User: The site on this cysteine-rich CPCC domain-containing protein from Deinococcus mixes aromatic and aliphatic side chains with acidic ones, many of them on loops. How can a binder cover the greasy parts while giving the carboxylates and backbone groups polar partners?

Target: MTEEEKRACRVCGLLDPPPYFPYGEDGFSWDFDICDCCGVMHGYEDITVEGARAYRQQWLAAGGVWQHPSSQPPPEQWDLQQQLSHIPTPFK

Starting minibinder: GYRLVMRSDDGVRTVDLSDASLDQAVRRFLEAVRSGDYRSAHVADDRGIPLYALNSRGEIFNLAARGRRNHRPPPISRDEALAEADRLAAQ

Computed backbone of the complex, before any changes:
Amino acid sequence: MTEEEKRACRVCGLLDPPPYFPYGEDGFSWDFDICDCCGVMHGYEDITVEGARAYRQQWLAAGGVWQHPSSQPPPEQWDLQQQLSHIPTPFK
Amino acid sequence: GYRLVMRSDDGVRTVDLSDASLDQAVRRFLEAVRSGDYRSAHVADDRGIPLYALNSRGEIFNLAARGRRNHRPPPISRDEALAEADRLAAQ
Repeated sequence: MTEEEKRACRVCGLLDPPPYFPYGEDGFSWDFDICDCCGVMHGYEDITVEGARAYRQQWLAAGGVWQHPSSQPPPEQWDLQQQLSHIPTPFK
Repeated sequence: GYRLVMRSDDGVRTVDLSDASLDQAVRRFLEAVRSGDYRSAHVADDRGIPLYALNSRGEIFNLAARGRRNHRPPPISRDEALAEADRLAAQ
């Protein structure tokens, strides 16, 4: 898994400021942190590919809205489709 | 059975709690929380489903609380978590 893939939220593709690995550097050491963009808890709803996809489908159906802007605001040039491109391939 | 997983800068520790009740496993998790030694921790059942978790922001979750298809339980306070530990010890 590439460095970018290790950094990306498996639901929405968010790349938090480095160095942050929501699933650890090994991909299996999640810290149960909540993604500020999609709201998923890393290691809970996204523990399986099916779970990550189901959560994403629900989030996108609700409009794909940034969930916790007070905790972390979206970047000024935030582009949802570009962010989704960062989702690791097995989780797409 | 249950497993307690604790993460620090030194790595991951896993304690096999195969003979423990849920209450005993939760007490072990809450002792790990009280110690302050870990940046994250969780207790999981034998399927790997997390039941209680401490995240890197210090938030504590009772993930075993009833049906969460639409919503994950909100974090509980440290005081609420330690009061739960005390209630379990009194049983």

Expert: All structures and outcomes here are computed, and none comes from a binding experiment. At the start, binder H42, P50 and A53 surround target F32, while binder F61, L63 and R72 cover a patch formed by target I34, M41 and Y44. On the acidic side, binder S40, S56, R57 and R72 meet target D31, D33, D36 and E45, respectively.

User: Trial 1 makes the binder mutations R57Q and L63K. What happens?

Expert: Predicted binding is greatly reduced. Both sit in loops: R57 forms a salt bridge with target D36 and a hydrogen bond to target S71, and L63 rests against target M41 and Y44. The variant cannot be placed reliably. Losing an ion pair or putting charge on a greasy patch could each be responsible.

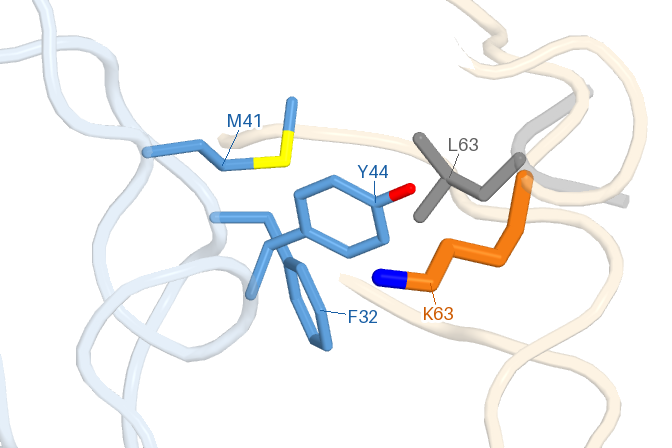
L63K overlaid on the earlier pose, with the old side chain gray, the new one orange, and target F32, M41 and Y44 blue. The close-ups each come from a single predicted structure, whose polar contacts are dashed; only those that persist from model to model count as bonds in the text.

User: What about F61A and R69Y in trial 2?

Expert: The calculation strongly disfavors them. F61, on strand 5, covers target I34 and M41, whereas loop residue R69 has no lasting partner. No dependable binding mode emerges, perhaps because alanine is too small to shield that surface.

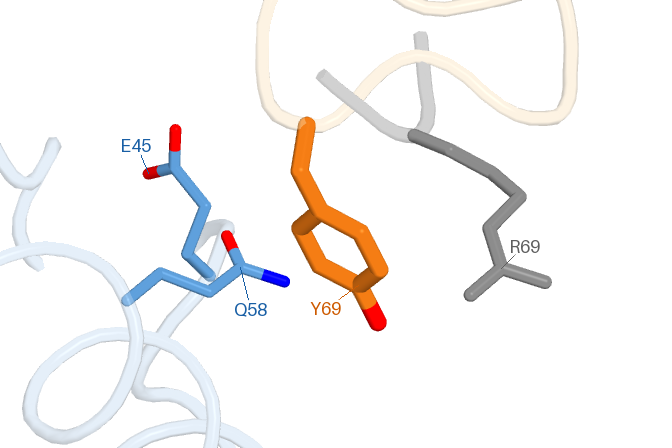
R69Y overlaid on the earlier pose, with target E45 and Q58.

User: Trial 3 pairs F61Q with R72S.

Expert: Predicted affinity is much lower. Loop residue R72 lies along target I34, M41 and Y44, hydrogen-bonds to the target's G39 backbone and pairs with its E45. Serine offers neither that reach nor that charge, and glutamine makes position 61 polar. Either could explain why the modelled complex becomes uncertain.

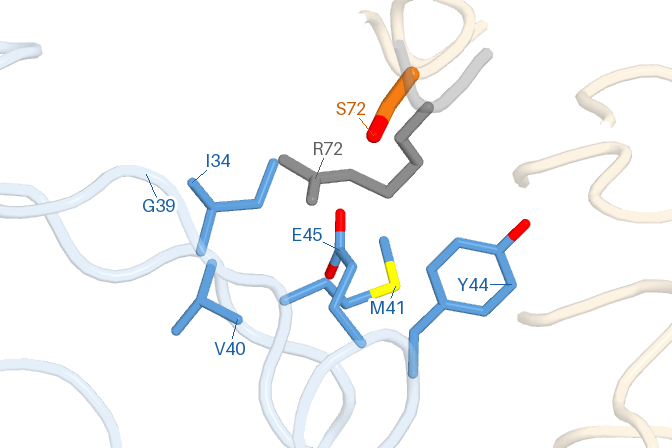
R72S overlaid on the earlier pose, with target G39, M41, Y44 and E45.

User: And trial 4, F61I with R68I?

Expert: The predicted effect is negative. Loop residue R68 has no consistent contact to lose. Isoleucine keeps position 61 hydrophobic, but its branching near the backbone may suit target I34 and M41 poorly. Without a trustworthy pose, that remains a guess.

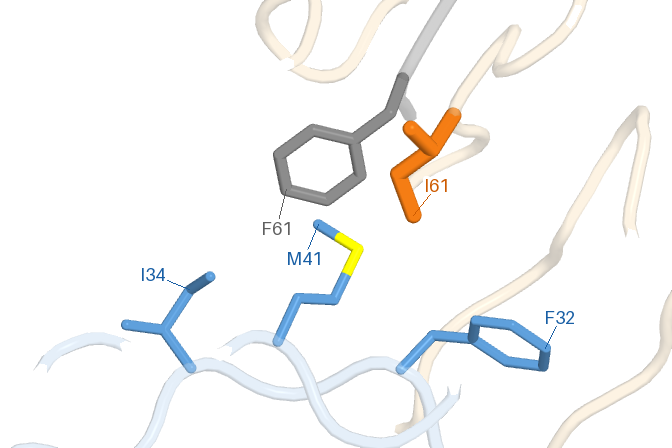
F61I beside target F32, I34 and M41.

User: Trial 5 combines R7N, N55L, R57N and R72Y.

Expert: Predicted binding is sharply reduced. R7, on strand 1, leans on target S29, and N55, on strand 4, hydrogen-bonds to the backbone of target F32. A leucine side chain cannot hydrogen-bond, and the salt bridges of R57 and R72 become impossible. The variant's placement is unresolved, and no single mutation can be blamed.

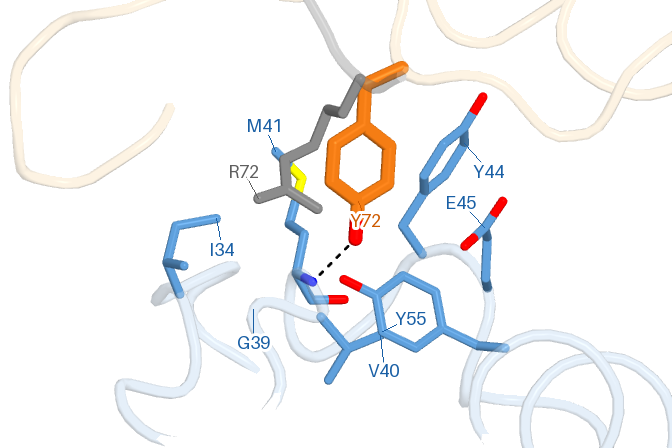
R72Y among target I34, M41, Y44 and E45.

User: How do N55H and R72I fare in trial 6?

Expert: They are heavily disfavored by the calculation, which finds no convincing arrangement. Histidine may be too bulky where N55 fits against target F32 and D33, and isoleucine cannot reproduce arginine's polar bonds to target G39 and E45.

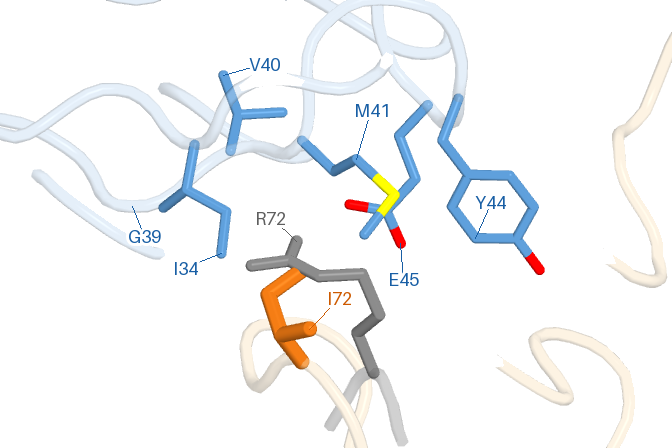
R72I with target G39, M41, Y44 and E45.

User: Trial 7 brings R7L, S40N, H42F and R72Q.

Expert: Predicted affinity is far lower. On strand 3, S40 hydrogen-bonds to target D31 and H42 lies against target F32; their replacements cannot be located with confidence. Every variant lacking R72 fares badly, which suggests that it matters, although it never changes alone. The starting design remains the best design so far.

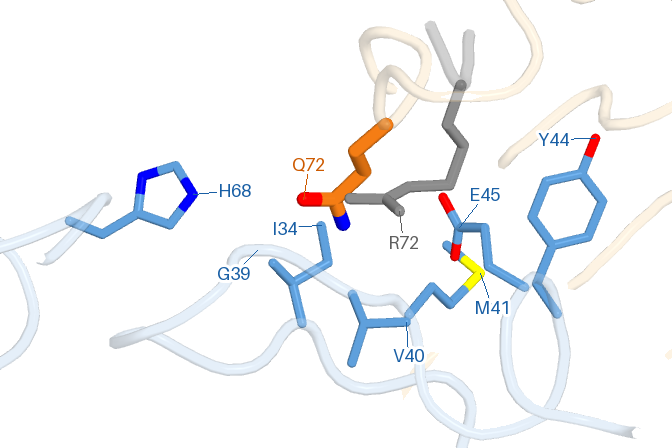
R72Q overlaid on the earlier pose, with target G39, M41, Y44 and E45.

User: What do D37R and S56T do in trial 8?

Expert: Predicted binding is improved, and both loop mutations carry forward. T56 keeps serine's backbone and side-chain hydrogen bonds to target D33 and adds packing against target D31 and D33, plausibly through its extra methyl group. Binder R39 also reaches D31. R37 has no regular partner, though its charge might suit this acidic site.

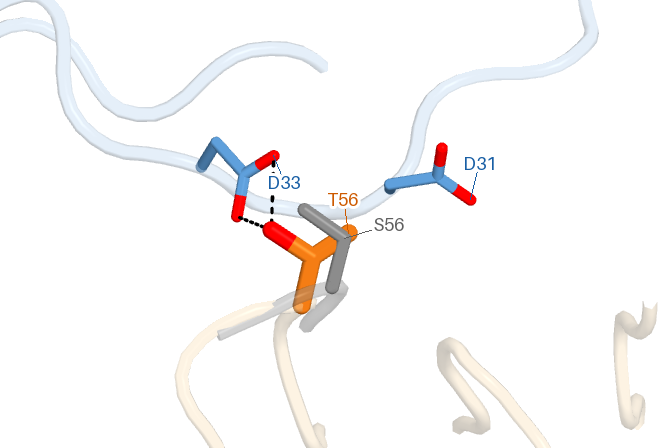
S56T beside target D31 and D33.

User: Trial 9 introduces R7S and F61L.

Expert: The calculation favors this pair, making it the best design so far. S7 only grazes target S29, and L61 keeps target M41 but gives up I34. The binder shifts, bringing its H42 onto target W30 and its L63 onto target F32, while R39's contacts and S40's hydrogen bond with target D31 disappear. The benefit may come from this new seating on the aromatic residues.

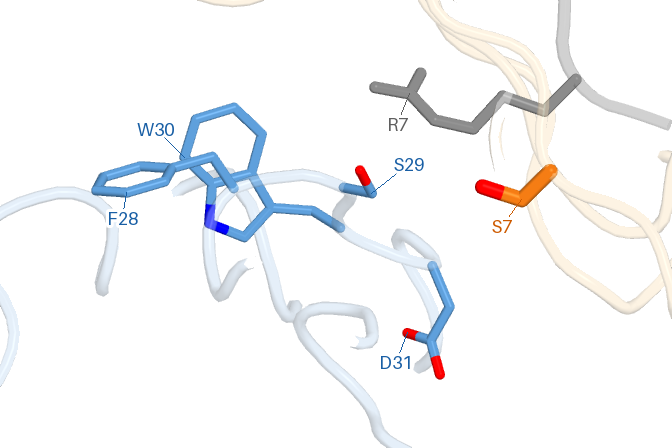
R7S near target F28, S29, W30 and D31.

User: What about V5Y, R57A, L63F and N70H in trial 10?

Expert: The predicted effect is strongly negative. Beforehand, V5 on strand 1 touches target S29. In the loops, R57 now pairs with target D33, L63 meets target F32 and Y44, and N70 skims Y44. The variant has no credible pose; crowding by larger rings and the missing salt bridge are both possible causes.

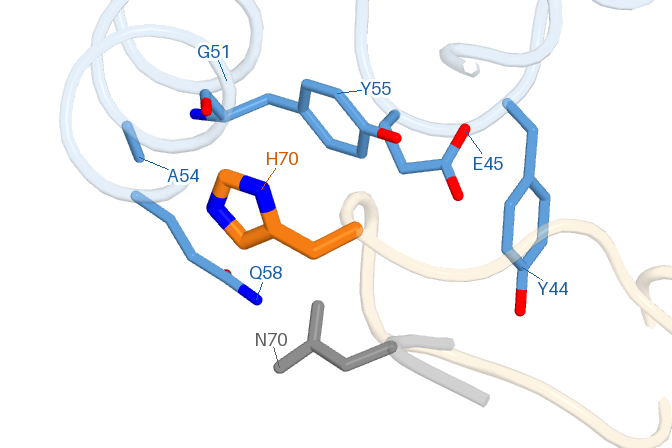
N70H overlaid on the earlier pose, with target Y44, E45 and Y55.

User: Trial 11 makes S7R, L61Y, N70P and R78E.

Expert: Predicted affinity is higher, and all four are kept. The pose moves again, and the restored R7 hydrogen-bonds to the backbone of target F21, P22 and S29, a good use of a long side chain rich in donors. Y61 retains target M41, and binder N55 regains its bond to the target's F32 backbone. Neither P70 nor E78, on helix 2, holds a contact, but the contributions cannot be separated.

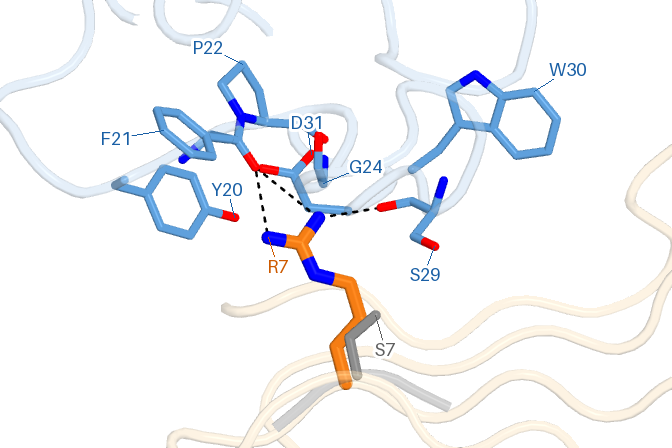
S7R with target F21, P22 and S29.

User: And V12E with A41V in trial 12?

Expert: Predicted binding is greatly reduced. Position 12, on strand 2, just brushes target S29 before and after, and position 41, on strand 3, loses a marginal contact with target F32. That hardly explains so large a drop. The cause may be indirect: binder R7 trades the backbone of target F21 and P22 for a salt bridge with target D31, and binder H42 leaves target W30.

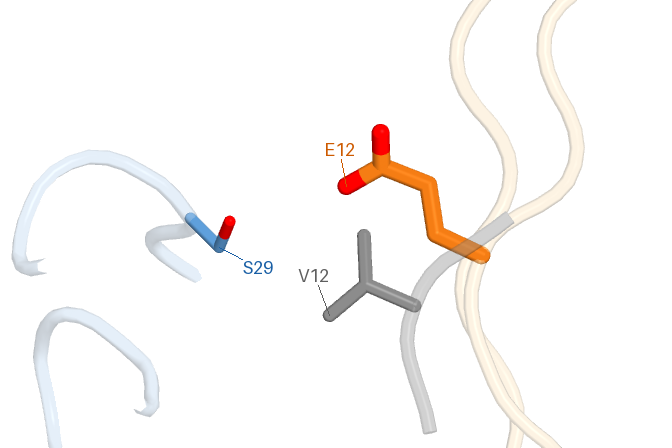
V12E beside target S29.

User: Trial 13 pairs T56K with P73V.

Expert: The calculation disfavors it. K56 gains a salt bridge with target D33, as does binder R57, but threonine's hydrogen bonds are gone. Loop residue P73 rests on target Y44, a contact valine does not maintain. The added ion pairs apparently fail to repay those losses.

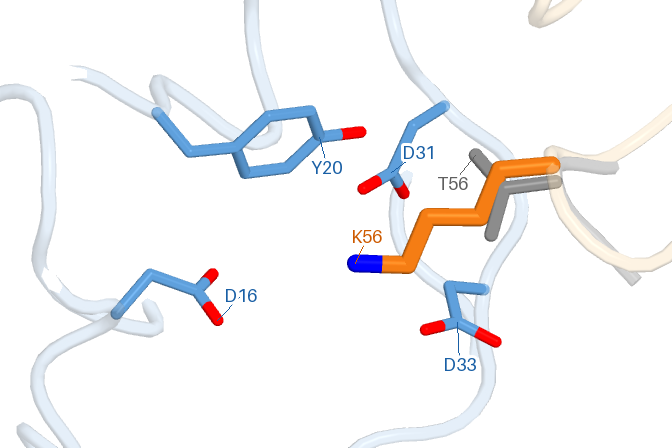
T56K near target Y20, D31 and D33.

User: How does trial 14, A53R with P73L, turn out?

Expert: Predicted affinity is much lower. A53, on strand 4, sits directly against target F32, where arginine probably lacks room, and the proline that meets target Y44 is removed too. The modelled complex is too uncertain to show new contacts.

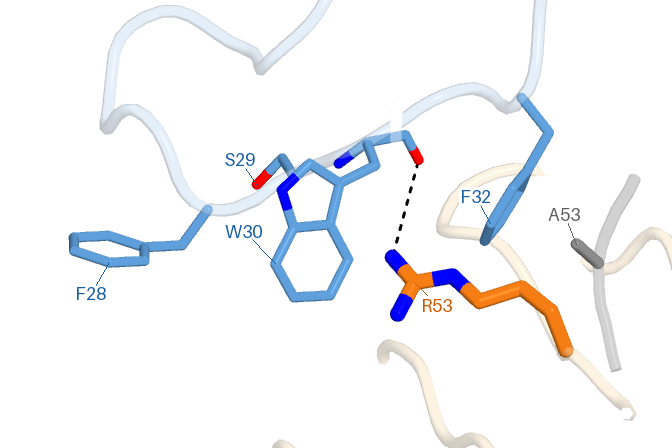
A53R with target F28, S29, W30 and F32.

User: Trial 15 applies R37D and T56S.

Expert: Predicted binding is essentially unchanged, so R37 and T56 stay. Serine preserves the hydrogen bonds to target D33 with less packing, and position 37 still has no partner. Binder S40 gains a bond to the target's W30 backbone as binder R7 loses its bond to target P22. The advantage seen in trial 8 thus seems to depend on the surrounding sequence.

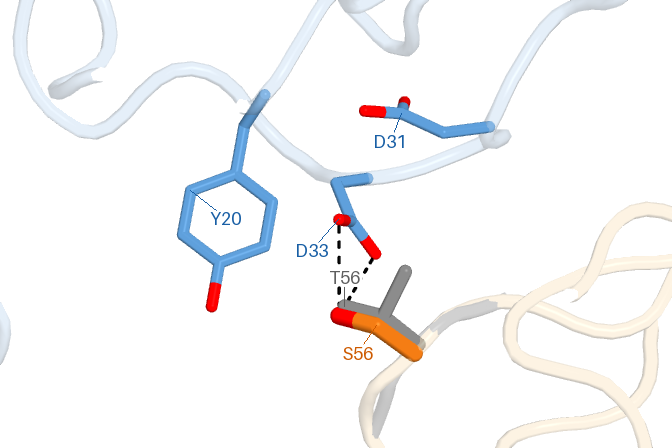
T56S beside target Y20, D31 and D33.

User: What follows from D19S and A65D in trial 16?

Expert: The predicted effect is positive, and both carry forward. Neither loop position engages the target before or after. Elsewhere, binder R66 gains hydrogen bonds to the backbone of target G43 and Y44, and binder I49 meets target I47, while N55's bond to target F32 lapses. D65 might help orient neighboring R66, but the contacts do not establish why the pair helps.

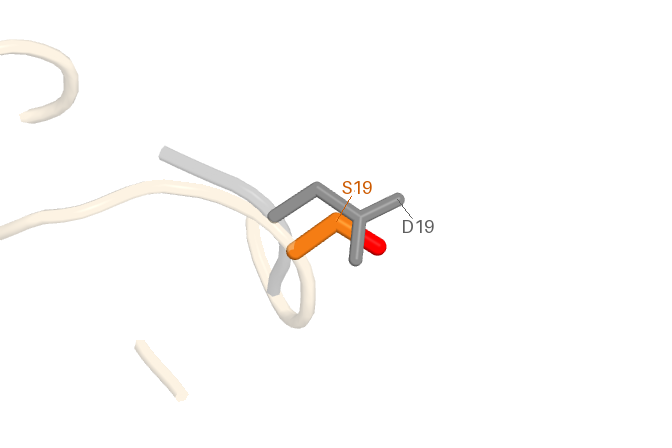
D19S, with no target residue near enough to draw.

User: Trial 17 combines G48L and P73Y.

Expert: Predicted binding is reduced, so neither is kept. Loop residue G48 lightly touches target W30 and P73 meets target Y44, but neither replacement sustains a contact. The binder shifts, and its R7 exchanges backbone bonds with target F21, P22 and S29 for one with W30. Glycine and proline have unusual backbone preferences, so replacing them may reshape the loops.

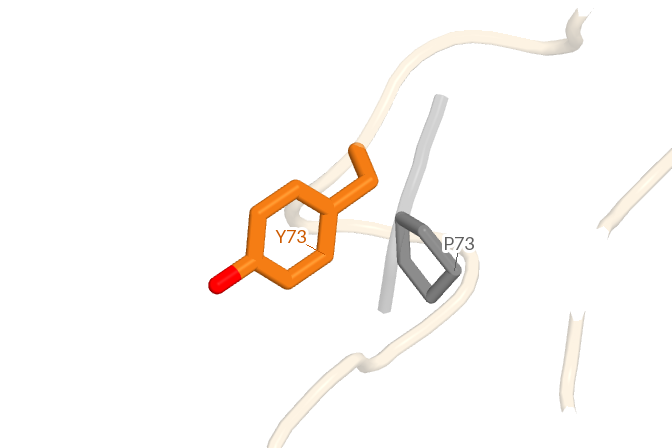
P73Y, with the old binder overlaid on the new pose and no target residue near enough to draw.

User: Which design is best overall?

Expert: The design from trial 16 has far higher predicted affinity than the start and a confidently modelled interface. It carries D19S, D37R, S56T, F61Y, A65D, N70P and R78E.

Final sequence: GYRLVMRSDDGVRTVDLSSASLDQAVRRFLEAVRSGRYRSAHVADDRGIPLYALNTRGEIYNLADRGRRPHRPPPISEDEALAEADRLAAQ

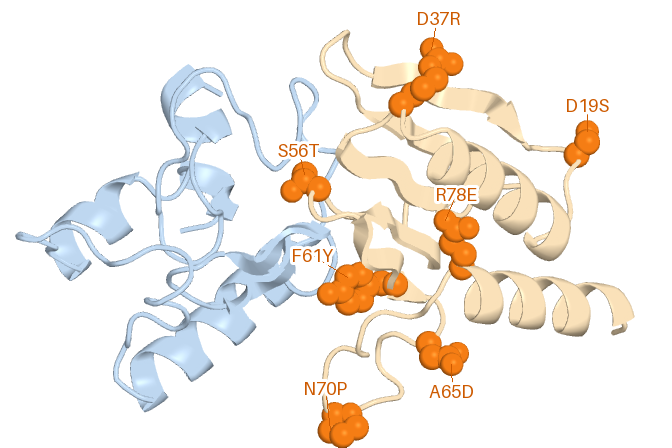
The whole final complex, with the target pale blue, the binder pale orange and side chains that differ from the start as orange spheres.

User: What does this target want from a binder?

Expert: The predictions favor close nonpolar cover of target W30, F32, M41 and Y44, supplied by binder H42, P50, a small A53, L63, P73 and position 61. Phenylalanine, leucine and tyrosine at 61 all appear in favored designs, whereas alanine, glutamine and isoleucine appear only in disfavored ones.

Around that patch, they favor arginines that reach the target's backbone: R7 at F21, P22 and S29, R66 at G43 and Y44, and R72 at G39, with a salt bridge to target E45. Target D33 is well served by threonine or serine at binder position 56.

Because mutations always come in groups, these assignments are inferences. With that caution, the predictions argue against replacing binder R72 or P73, adding bulk or charge at 53 or 63, enlarging N55, or giving up well-placed hydrogen bonds for extra salt bridges to target D31 and D33.